# Reshaping a minibinder against a Ruminococcus phage-related protein

The target, a phage-related protein from Ruminococcus (possibly one domain of it): MEYLKFGDTEIAVPTTFTIDKKKIMSDNAGLSSTCKYVGDVKGLQTTLHIEWANLKPQKVAAINSYVLNVQDADFPVTYLDETFNMVTARFRAEGTTYEQWGWDKKRQLCKVLSLDLYAYSGTGEVT

The starting design, a 66-residue helical minibinder: PSPEEYERFLDEYQYVIDEMLLAGHQGDKRRVQEMFDEGKRIFKKYGQDDFLEDWEEILEIARRIN

Co-folded model of the target and the binder:
Amino acid sequence: MEYLKFGDTEIAVPTTFTIDKKKIMSDNAGLSSTCKYVGDVKGLQTTLHIEWANLKPQKVAAINSYVLNVQDADFPVTYLDETFNMVTARFRAEGTTYEQWGWDKKRQLCKVLSLDLYAYSGTGEVT
Amino acid sequence: PSPEEYERFLDEYQYVIDEMLLAGHQGDKRRVQEMFDEGKRIFKKYGQDDFLEDWEEILEIARRIN
């Protein structure tokens, strides 16, 4: 699927894909009594919440090769953003969870894979 | 089933899972149903009817996406 890639790897189609964007504010906001609004924004955090159902082992391994890679803290993610543009940014993974079909080697499927990805960018914008 | 036959089943099923979910994301309800029916055909082909109940749950997910 061309709408979600980790690095150069096309990833299985998720059951859930959500984008969250949050301003990260500085702690020293409001020290000045000026009437002019000055930006105390340190940056912008983007969070992707992604869930998959019924992944075969090879598909789980492909995701794990990025999210569990001990050599790199982050990796490139290409996705369709909130304005319907294909964008690539570097994300780090936190909170990856796996729900198996139980200890049933016959099925060999990951019932649910749940993943949160985080990217941070500083803005410096004051206007 | 043989390991080779089961690998072929997983390959065919993974394709259909992806196509049904993609159709769900695109709002193509007709194709969601077509892929659901294809999954049922694959279960019969490989003697994997135990997956049917779960496949029905995934159908509901694909329908809810849009």

The site spanned the target's strand segments T15–F17 and A53–L55, the adjoining loop residues V13, P14 and K56, and a loop carrying W101 and K106–L109. The binder met it with helices 1 and 3. Helix 1 ran from Y6, against target R107, to H25, at target P14, while helix 3 contributed F51, D54 and I61.

All structures were predicted, and the binding outcomes were computed from them, not measured. Each variant was made from the incumbent, the best design up to that point, and compared with it. Substitutions always refer to the binder.

## 1. D50E

Binder D50, on helix 3, only grazed target R107. With glutamate there, the variant was expected to bind about as well as the start, which remained the incumbent. The longer side chain formed a salt bridge with R107, but binder F51 lost its packing against that arginine, so the gain and loss may have cancelled.

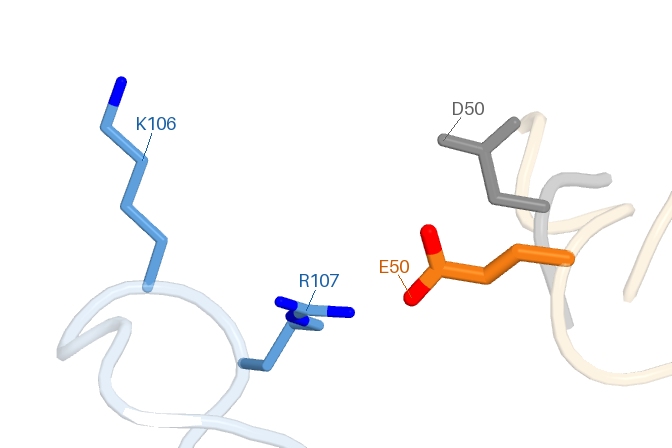
D50E beside target K106 and R107, with the old side chain in gray, the new one in orange and target residues in blue. Each close-up shows one of several predicted models, with close polar atoms joined by dashes; the text goes by what most predictions agree on, which may be fewer bonds.

## 2. Y13D

Aspartate replaced binder Y13, a helix 1 residue in light contact with target N54. The prediction was a far weaker binder, and no reliable pose emerged. So slight a contact did not explain the loss, although the ring may have supported its neighbours in a way that a short, charged side chain could not.

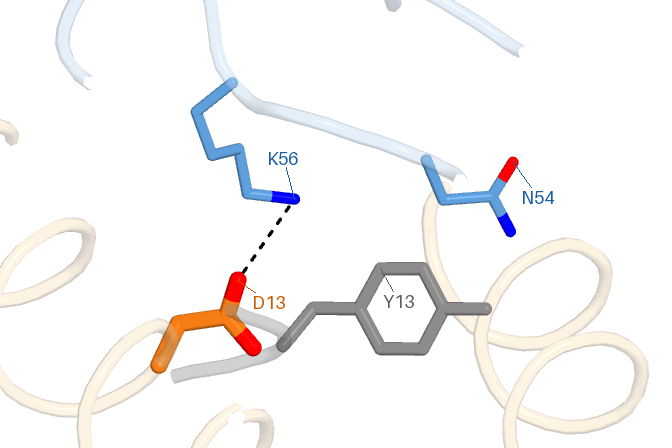
Y13D, with target N54 and K56.

## 3. D11E, L21F and F51Y

Binder D11 formed a salt bridge with target K56, while L21 lay against target V13 and T15, and F51 against target R107 and L109. Enlarging all three gave a variant expected to be a much weaker binder. Its placement was uncertain. Crowding was a plausible cause, but no single substitution could be blamed.

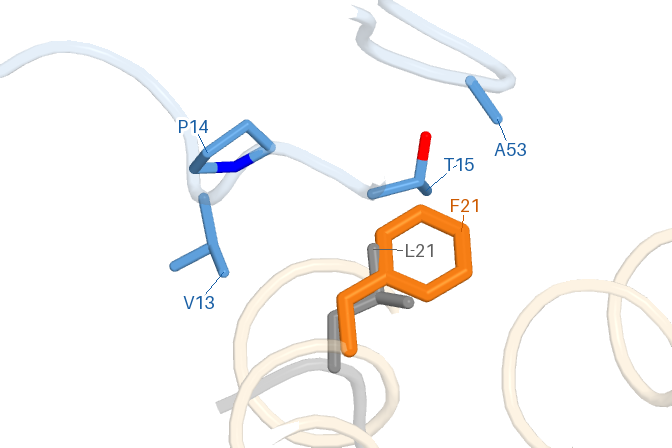
L21F among target V13, P14, T15 and A53.

## 4. Y6E and L21Y

Binder Y6 rested on target R107 and hydrogen-bonded to the backbone of K106 and R107, while binder L21 covered target V13 and T15. This pair of substitutions was expected to make a weaker binder. Without a dependable pose, either the lost ring at position 6 or the added bulk at 21 could have been responsible.

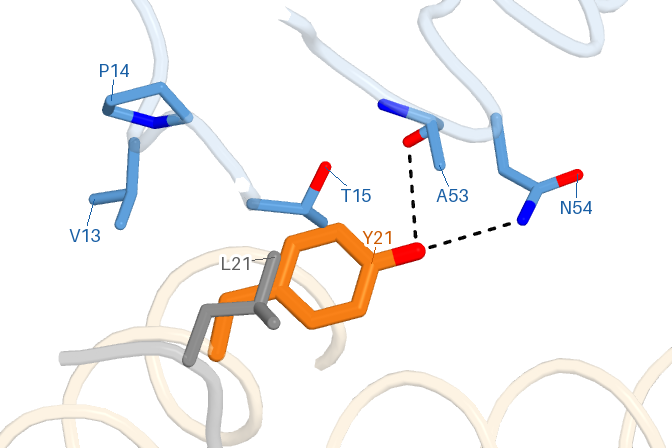
L21Y, with target V13, P14, T15, A53 and N54.

## 5. L10F and H25F

Phenylalanine replaced both binder L10, which contacted target L109, and binder H25, which hydrogen-bonded to the backbone of target P14. The result was predicted to be a far weaker binder and could not be placed with confidence. A ring may have been too large at position 10, and at 25 phenylalanine had no side-chain donor to offer.

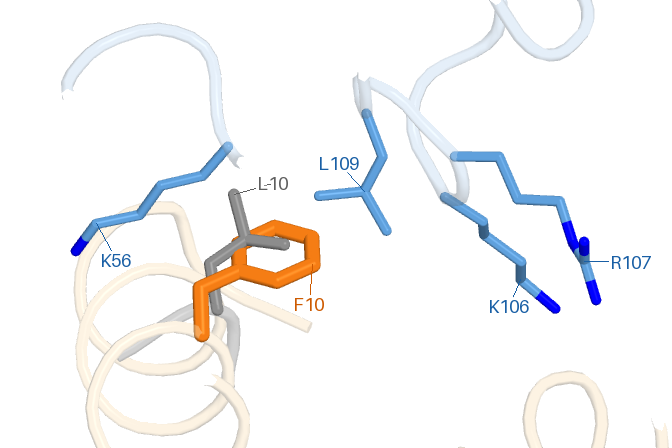
L10F near target K56, K106, R107 and L109.

## 6. L10I, L21P and L22G

Three helix 1 leucines changed: L10 had met target L109, L21 target V13 and T15, and L22 target V13. A weaker binder was expected, with no well-defined pose. Proline interrupts helical hydrogen bonding and glycine adds flexibility, so the adjacent pair probably unsettled the helix as well as removing hydrophobic surface.

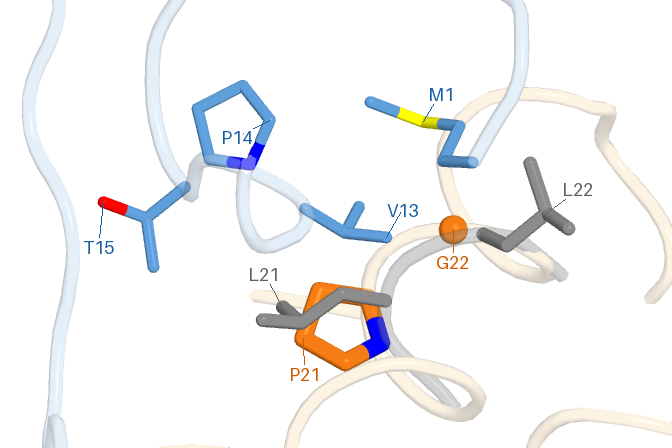
L21P and L22G, laid onto the earlier design's pose, with target M1, V13, P14 and T15.

## 7. L21Y and F51D

Tyrosine again replaced binder L21 over target V13 and T15, this time with aspartate replacing the F51 ring that lay against target R107 and L109. The variant was expected to be a much weaker binder, and its position on the target was unresolved. Making two hydrophobic contacts more polar at once was the likely cost.

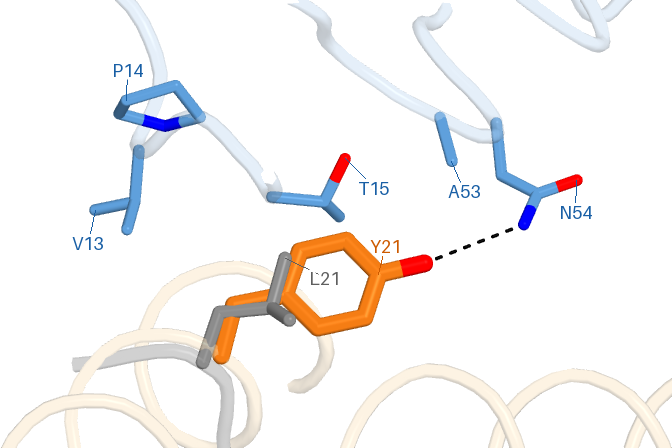
L21Y alongside target V13, P14, T15, A53 and N54.

## 8. Y13S

Binder Y13, at the fringe of target N54, became serine. That alone gave a far weaker predicted binder, with no trustworthy pose. Since neutral serine fared like aspartate, loss of the large aromatic side chain seemed a better explanation for both results than the introduction of charge.

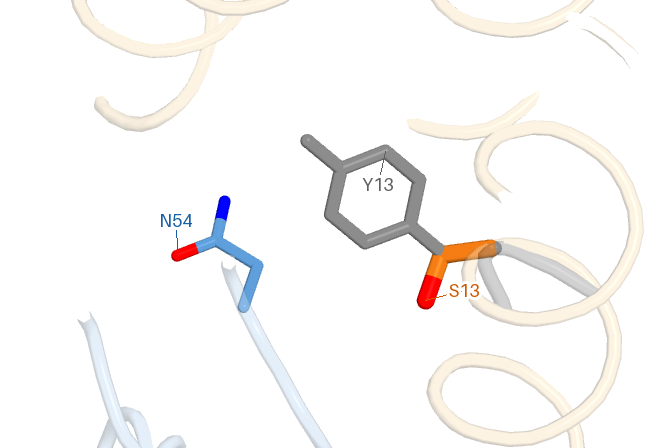
Y13S, superimposed on the earlier design's pose, with target N54.

## 9. Y6Q and I58N

Amides replaced binder Y6, which engaged target K106 and R107, and binder I58, which brushed target N54. The combination was expected to be a weaker binder. Q6 only skimmed target K106 and Q108, and N58 stayed marginal at target A53 and N54. Losing the tyrosine's packing and hydrogen bonds was the more visible cause, though N58 may have contributed.

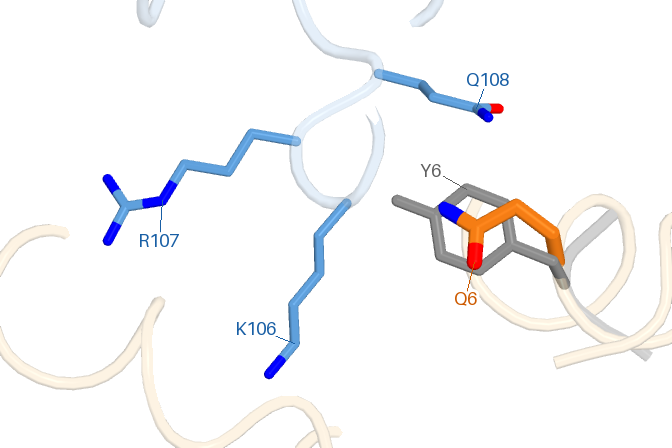
Y6Q beside target K106, R107 and Q108.

## 10. I17K and I65V

Both binder isoleucines made only glancing contacts, I17 with target A53 and N54, and I65 with target T15. This variant was expected to be a stronger binder and became the incumbent, carrying both substitutions forward.

K17 lay along target N54 and hydrogen-bonded to the backbone of A53, while V65 had no steady contact. Binder E7 gained a salt bridge with target K56, and binder Q14 moved its hydrogen bond from the backbone of target K56 to that of N54. Lysine, with a nonpolar stem and a donor at its tip, seemed well suited to this strand, although it was never tested alone.

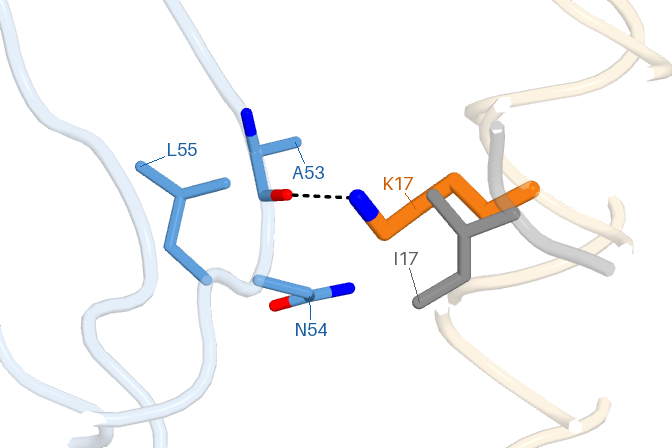
I17K, with target A53, N54 and L55.

## 11. H25Y

Tyrosine replaced binder H25, the hydrogen-bond partner of target P14's backbone. A stronger binder was predicted, and Y25 joined the incumbent. It kept that bond and added packing against target V13 and P14. Binder D18 also picked up target A12, while binder L22 lost its packing on target V13. The benefit probably came from combining a broader ring with a hydroxyl donor.

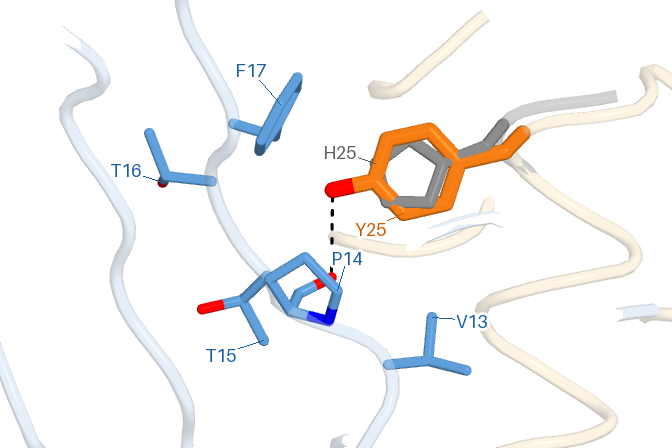
H25Y along target V13, P14, T15, T16 and F17.

## 12. L22W, Q26I and F51D

In the incumbent, L22 sat against target M1 and Y3, Q26 grazed target Y3, and F51 covered target R107 and L109. Changing them was expected to give a far weaker binder.

W22 kept the same partners and I26 had no steady one. Binder D51 and D54 both formed salt bridges with target R107, but position 51 no longer reached L109. Also lost were binder E7's salt bridge, Y25's packing on target P14 and D54's hydrogen bond to target N54. The new charge pairs apparently could not offset these losses.

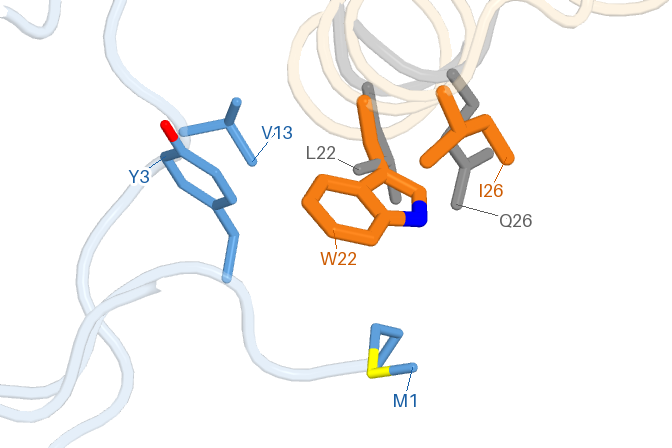
L22W and Q26I near target M1, Y3 and V13.

## 13. R30K and I58L

Binder R30, on helix 2, had no lasting target contact, and I58 lightly touched target A53 and N54. The variant was expected to be neither a stronger nor a weaker binder, so the incumbent stood. K30 stayed clear, L58 added a faint contact with target T15, and binder D18 lost its packing on target A12. These conservative, peripheral changes seemed to matter little.

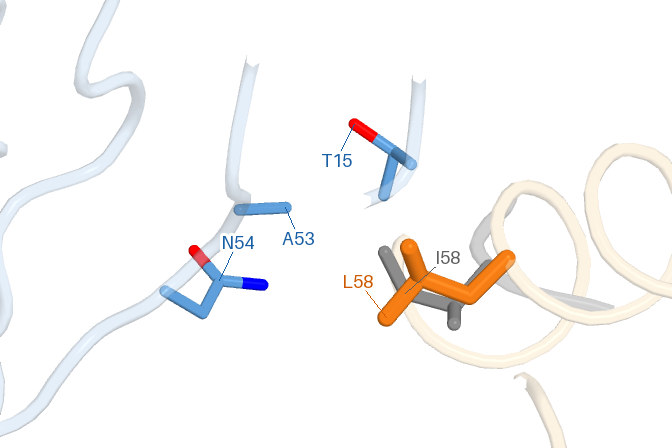
I58L, with target T15, A53 and N54.

## 14. E57K, I58M and V65M

All three substitutions lay on helix 3, where E57 had no steady target partner, I58 brushed target A53 and N54, and V65 by now just reached target T15. Together they were expected to make a stronger binder, and all passed into the new incumbent.

M65 settled against target T15, whereas K57 made no steady contact and M58 remained marginal. Methionine's reach at position 65 was the most visible explanation, but altered charge or internal packing could also have helped.

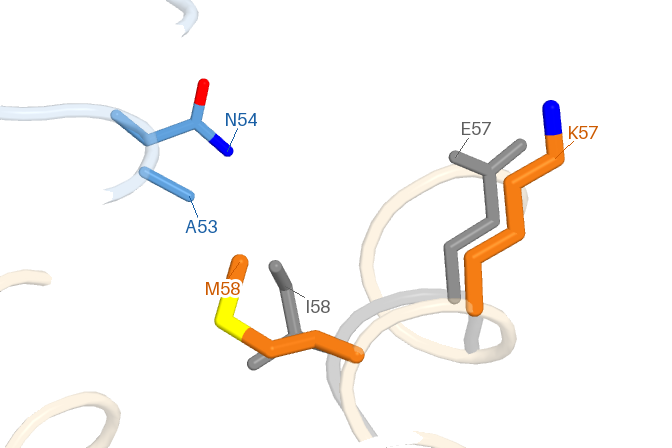
I58M and E57K, with target A53 and N54.

## 15. E7L and F51Y

Binder E7 paired with target K56, and F51 lay against target R107 and L109. With leucine and tyrosine in their places, a much weaker binder was predicted, and no pose was convincing. Leucine could not keep the salt bridge, and the added hydroxyl may have fitted poorly, as it may have in variant 3. Neither variant isolated F51Y.

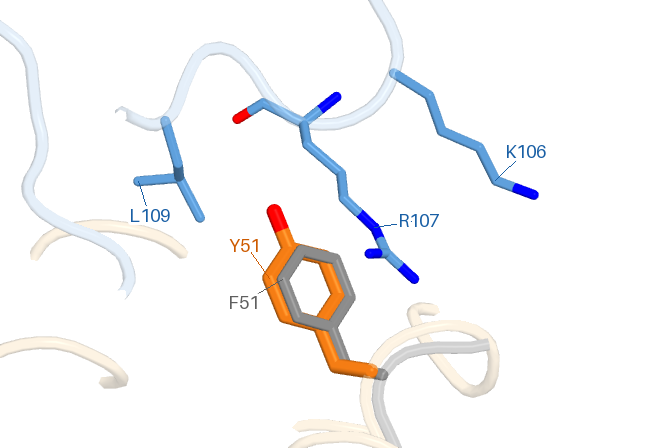
F51Y, laid onto the earlier design's pose, with target K106, R107 and L109.

## 16. K17F, Y25F and M58N

Binder K17 and Y25 hydrogen-bonded to the target backbone at A53 and P14 respectively, while M58 skimmed target A53 and N54. The variant was expected to be a far weaker binder and had no reliable placement. The phenylalanines removed two side-chain donors, a likely cost, though asparagine at 58 may also have disturbed the binder's own packing.

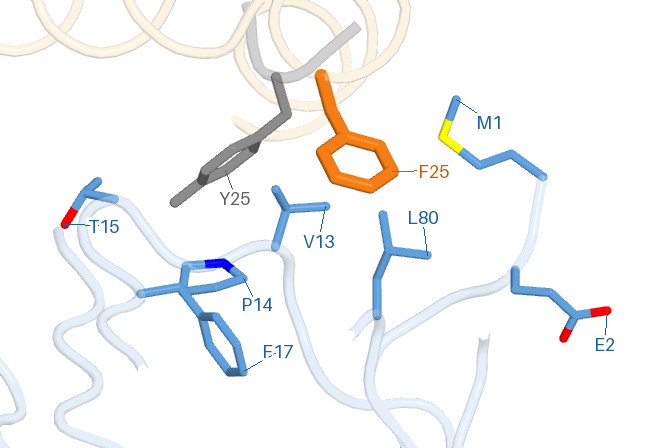
Y25F, with target M1, E2, V13, P14, T15, F17 and L80.

## 17. Y6K and D50N

Binder Y6 lay against target R107 and Q108 and bonded to the R107 backbone, while binder D50 also made a backbone hydrogen bond with that arginine. Replacing both gave a much weaker predicted binder. K6 retained only packing on R107, and N50 merely grazed target W103. Besides the lost hydrogen bonds, a more positive surface probably suited this basic loop poorly.

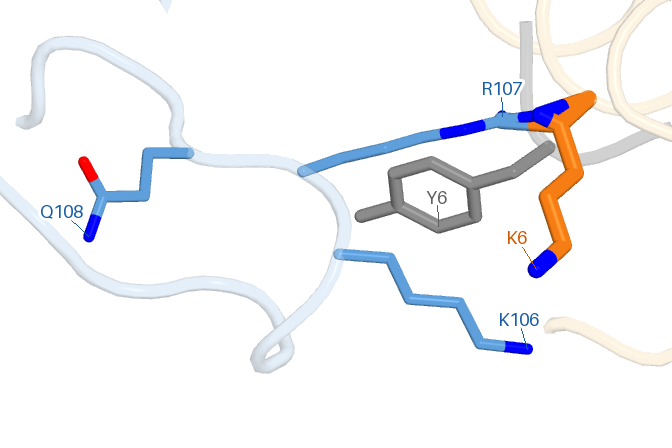
Y6K next to target K106, R107 and Q108.

## 18. Y6S and L21V

Smaller side chains replaced binder Y6, at target R107 and Q108, and binder L21, at target V13 and T15. The expectation was a far weaker binder, and its pose was uncertain. Serine and valine may have fallen short of their partners, loosening helix 1 at two distant points.

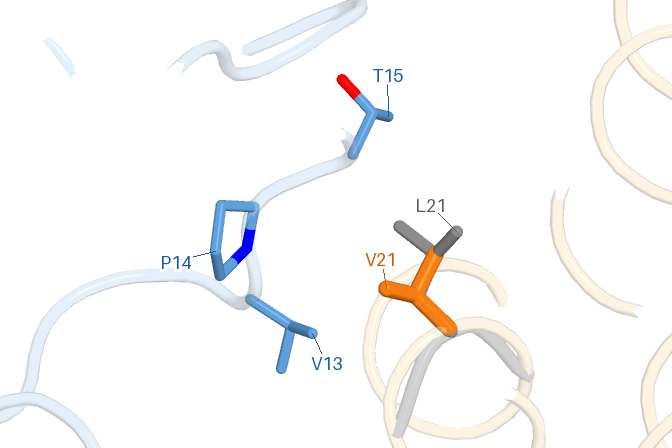
L21V, superimposed on the earlier design's pose, with target V13, P14 and T15.

## 19. Q14T, Y25F and M65Y

Binder Q14 hydrogen-bonded to the target backbone at N54 and K56, Y25 did so at P14, and M65 rested on target T15. This variant was expected to be a weaker binder and was not kept.

T14 and F25 preserved their packing but lost the hydrogen bonds, and Y65 had no steady contact. Binder R64 gained a bond to target T15's backbone, but D18 lost its bond to target V13, and Y6 its packing on target Q108. The net loss of backbone recognition was a plausible cause.

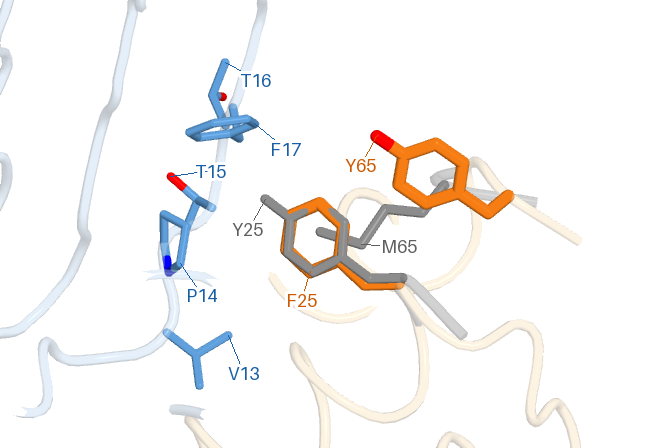
Y25F and M65Y, with target V13, P14, T15, T16 and F17.

## The final design

Variant 14 was the best overall and was expected to be a far stronger binder than the start. It carried I17K, H25Y, E57K, I58M and I65M, the last by way of valine.

Its sequence: PSPEEYERFLDEYQYVKDEMLLAGYQGDKRRVQEMFDEGKRIFKKYGQDDFLEDWEKMLEIARRMN

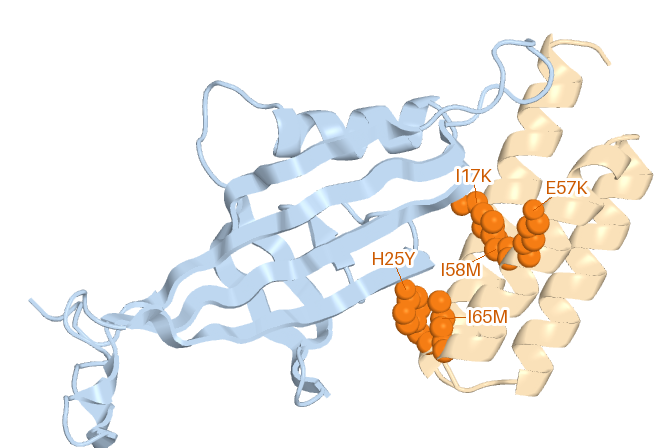
The final complex, with the target in pale blue, the binder in pale orange and side chains that differ from the start as orange spheres.

## What this target wanted from a binder

The predictions favored helix 1 side chains that both packed on the target and hydrogen-bonded to its backbone. Binder Y6 did this at target R107, Q14 around target N54 and K56, K17 around target A53 and N54, D18 at target V13, and Y25 at target P14. Single substitutions supported tyrosine at 25 and also at 13, where it finally bonded to target N54 and lay against N54 and L109.

They also favored hydrophobic side chains of the existing size: binder L10 and F51 at target L109, L21 at target V13 and T15, L22 at target M1 and Y3, and I61 and M65 at target T15. Acidic residues completed the interface, with binder E7 and D11 at target K56, D50 at target R107, and D54 at target N54 and W101. Binder positions 30, 50 and 58 tolerated conservative changes.

The predictions disfavored small polar residues at binder position 13. On the less direct evidence of combined substitutions, they also argued against removing the ring at 6, resizing L21, making F51 more polar, putting proline and glycine in helix 1, or giving up the backbone hydrogen bonds made from positions 14, 17 and 25.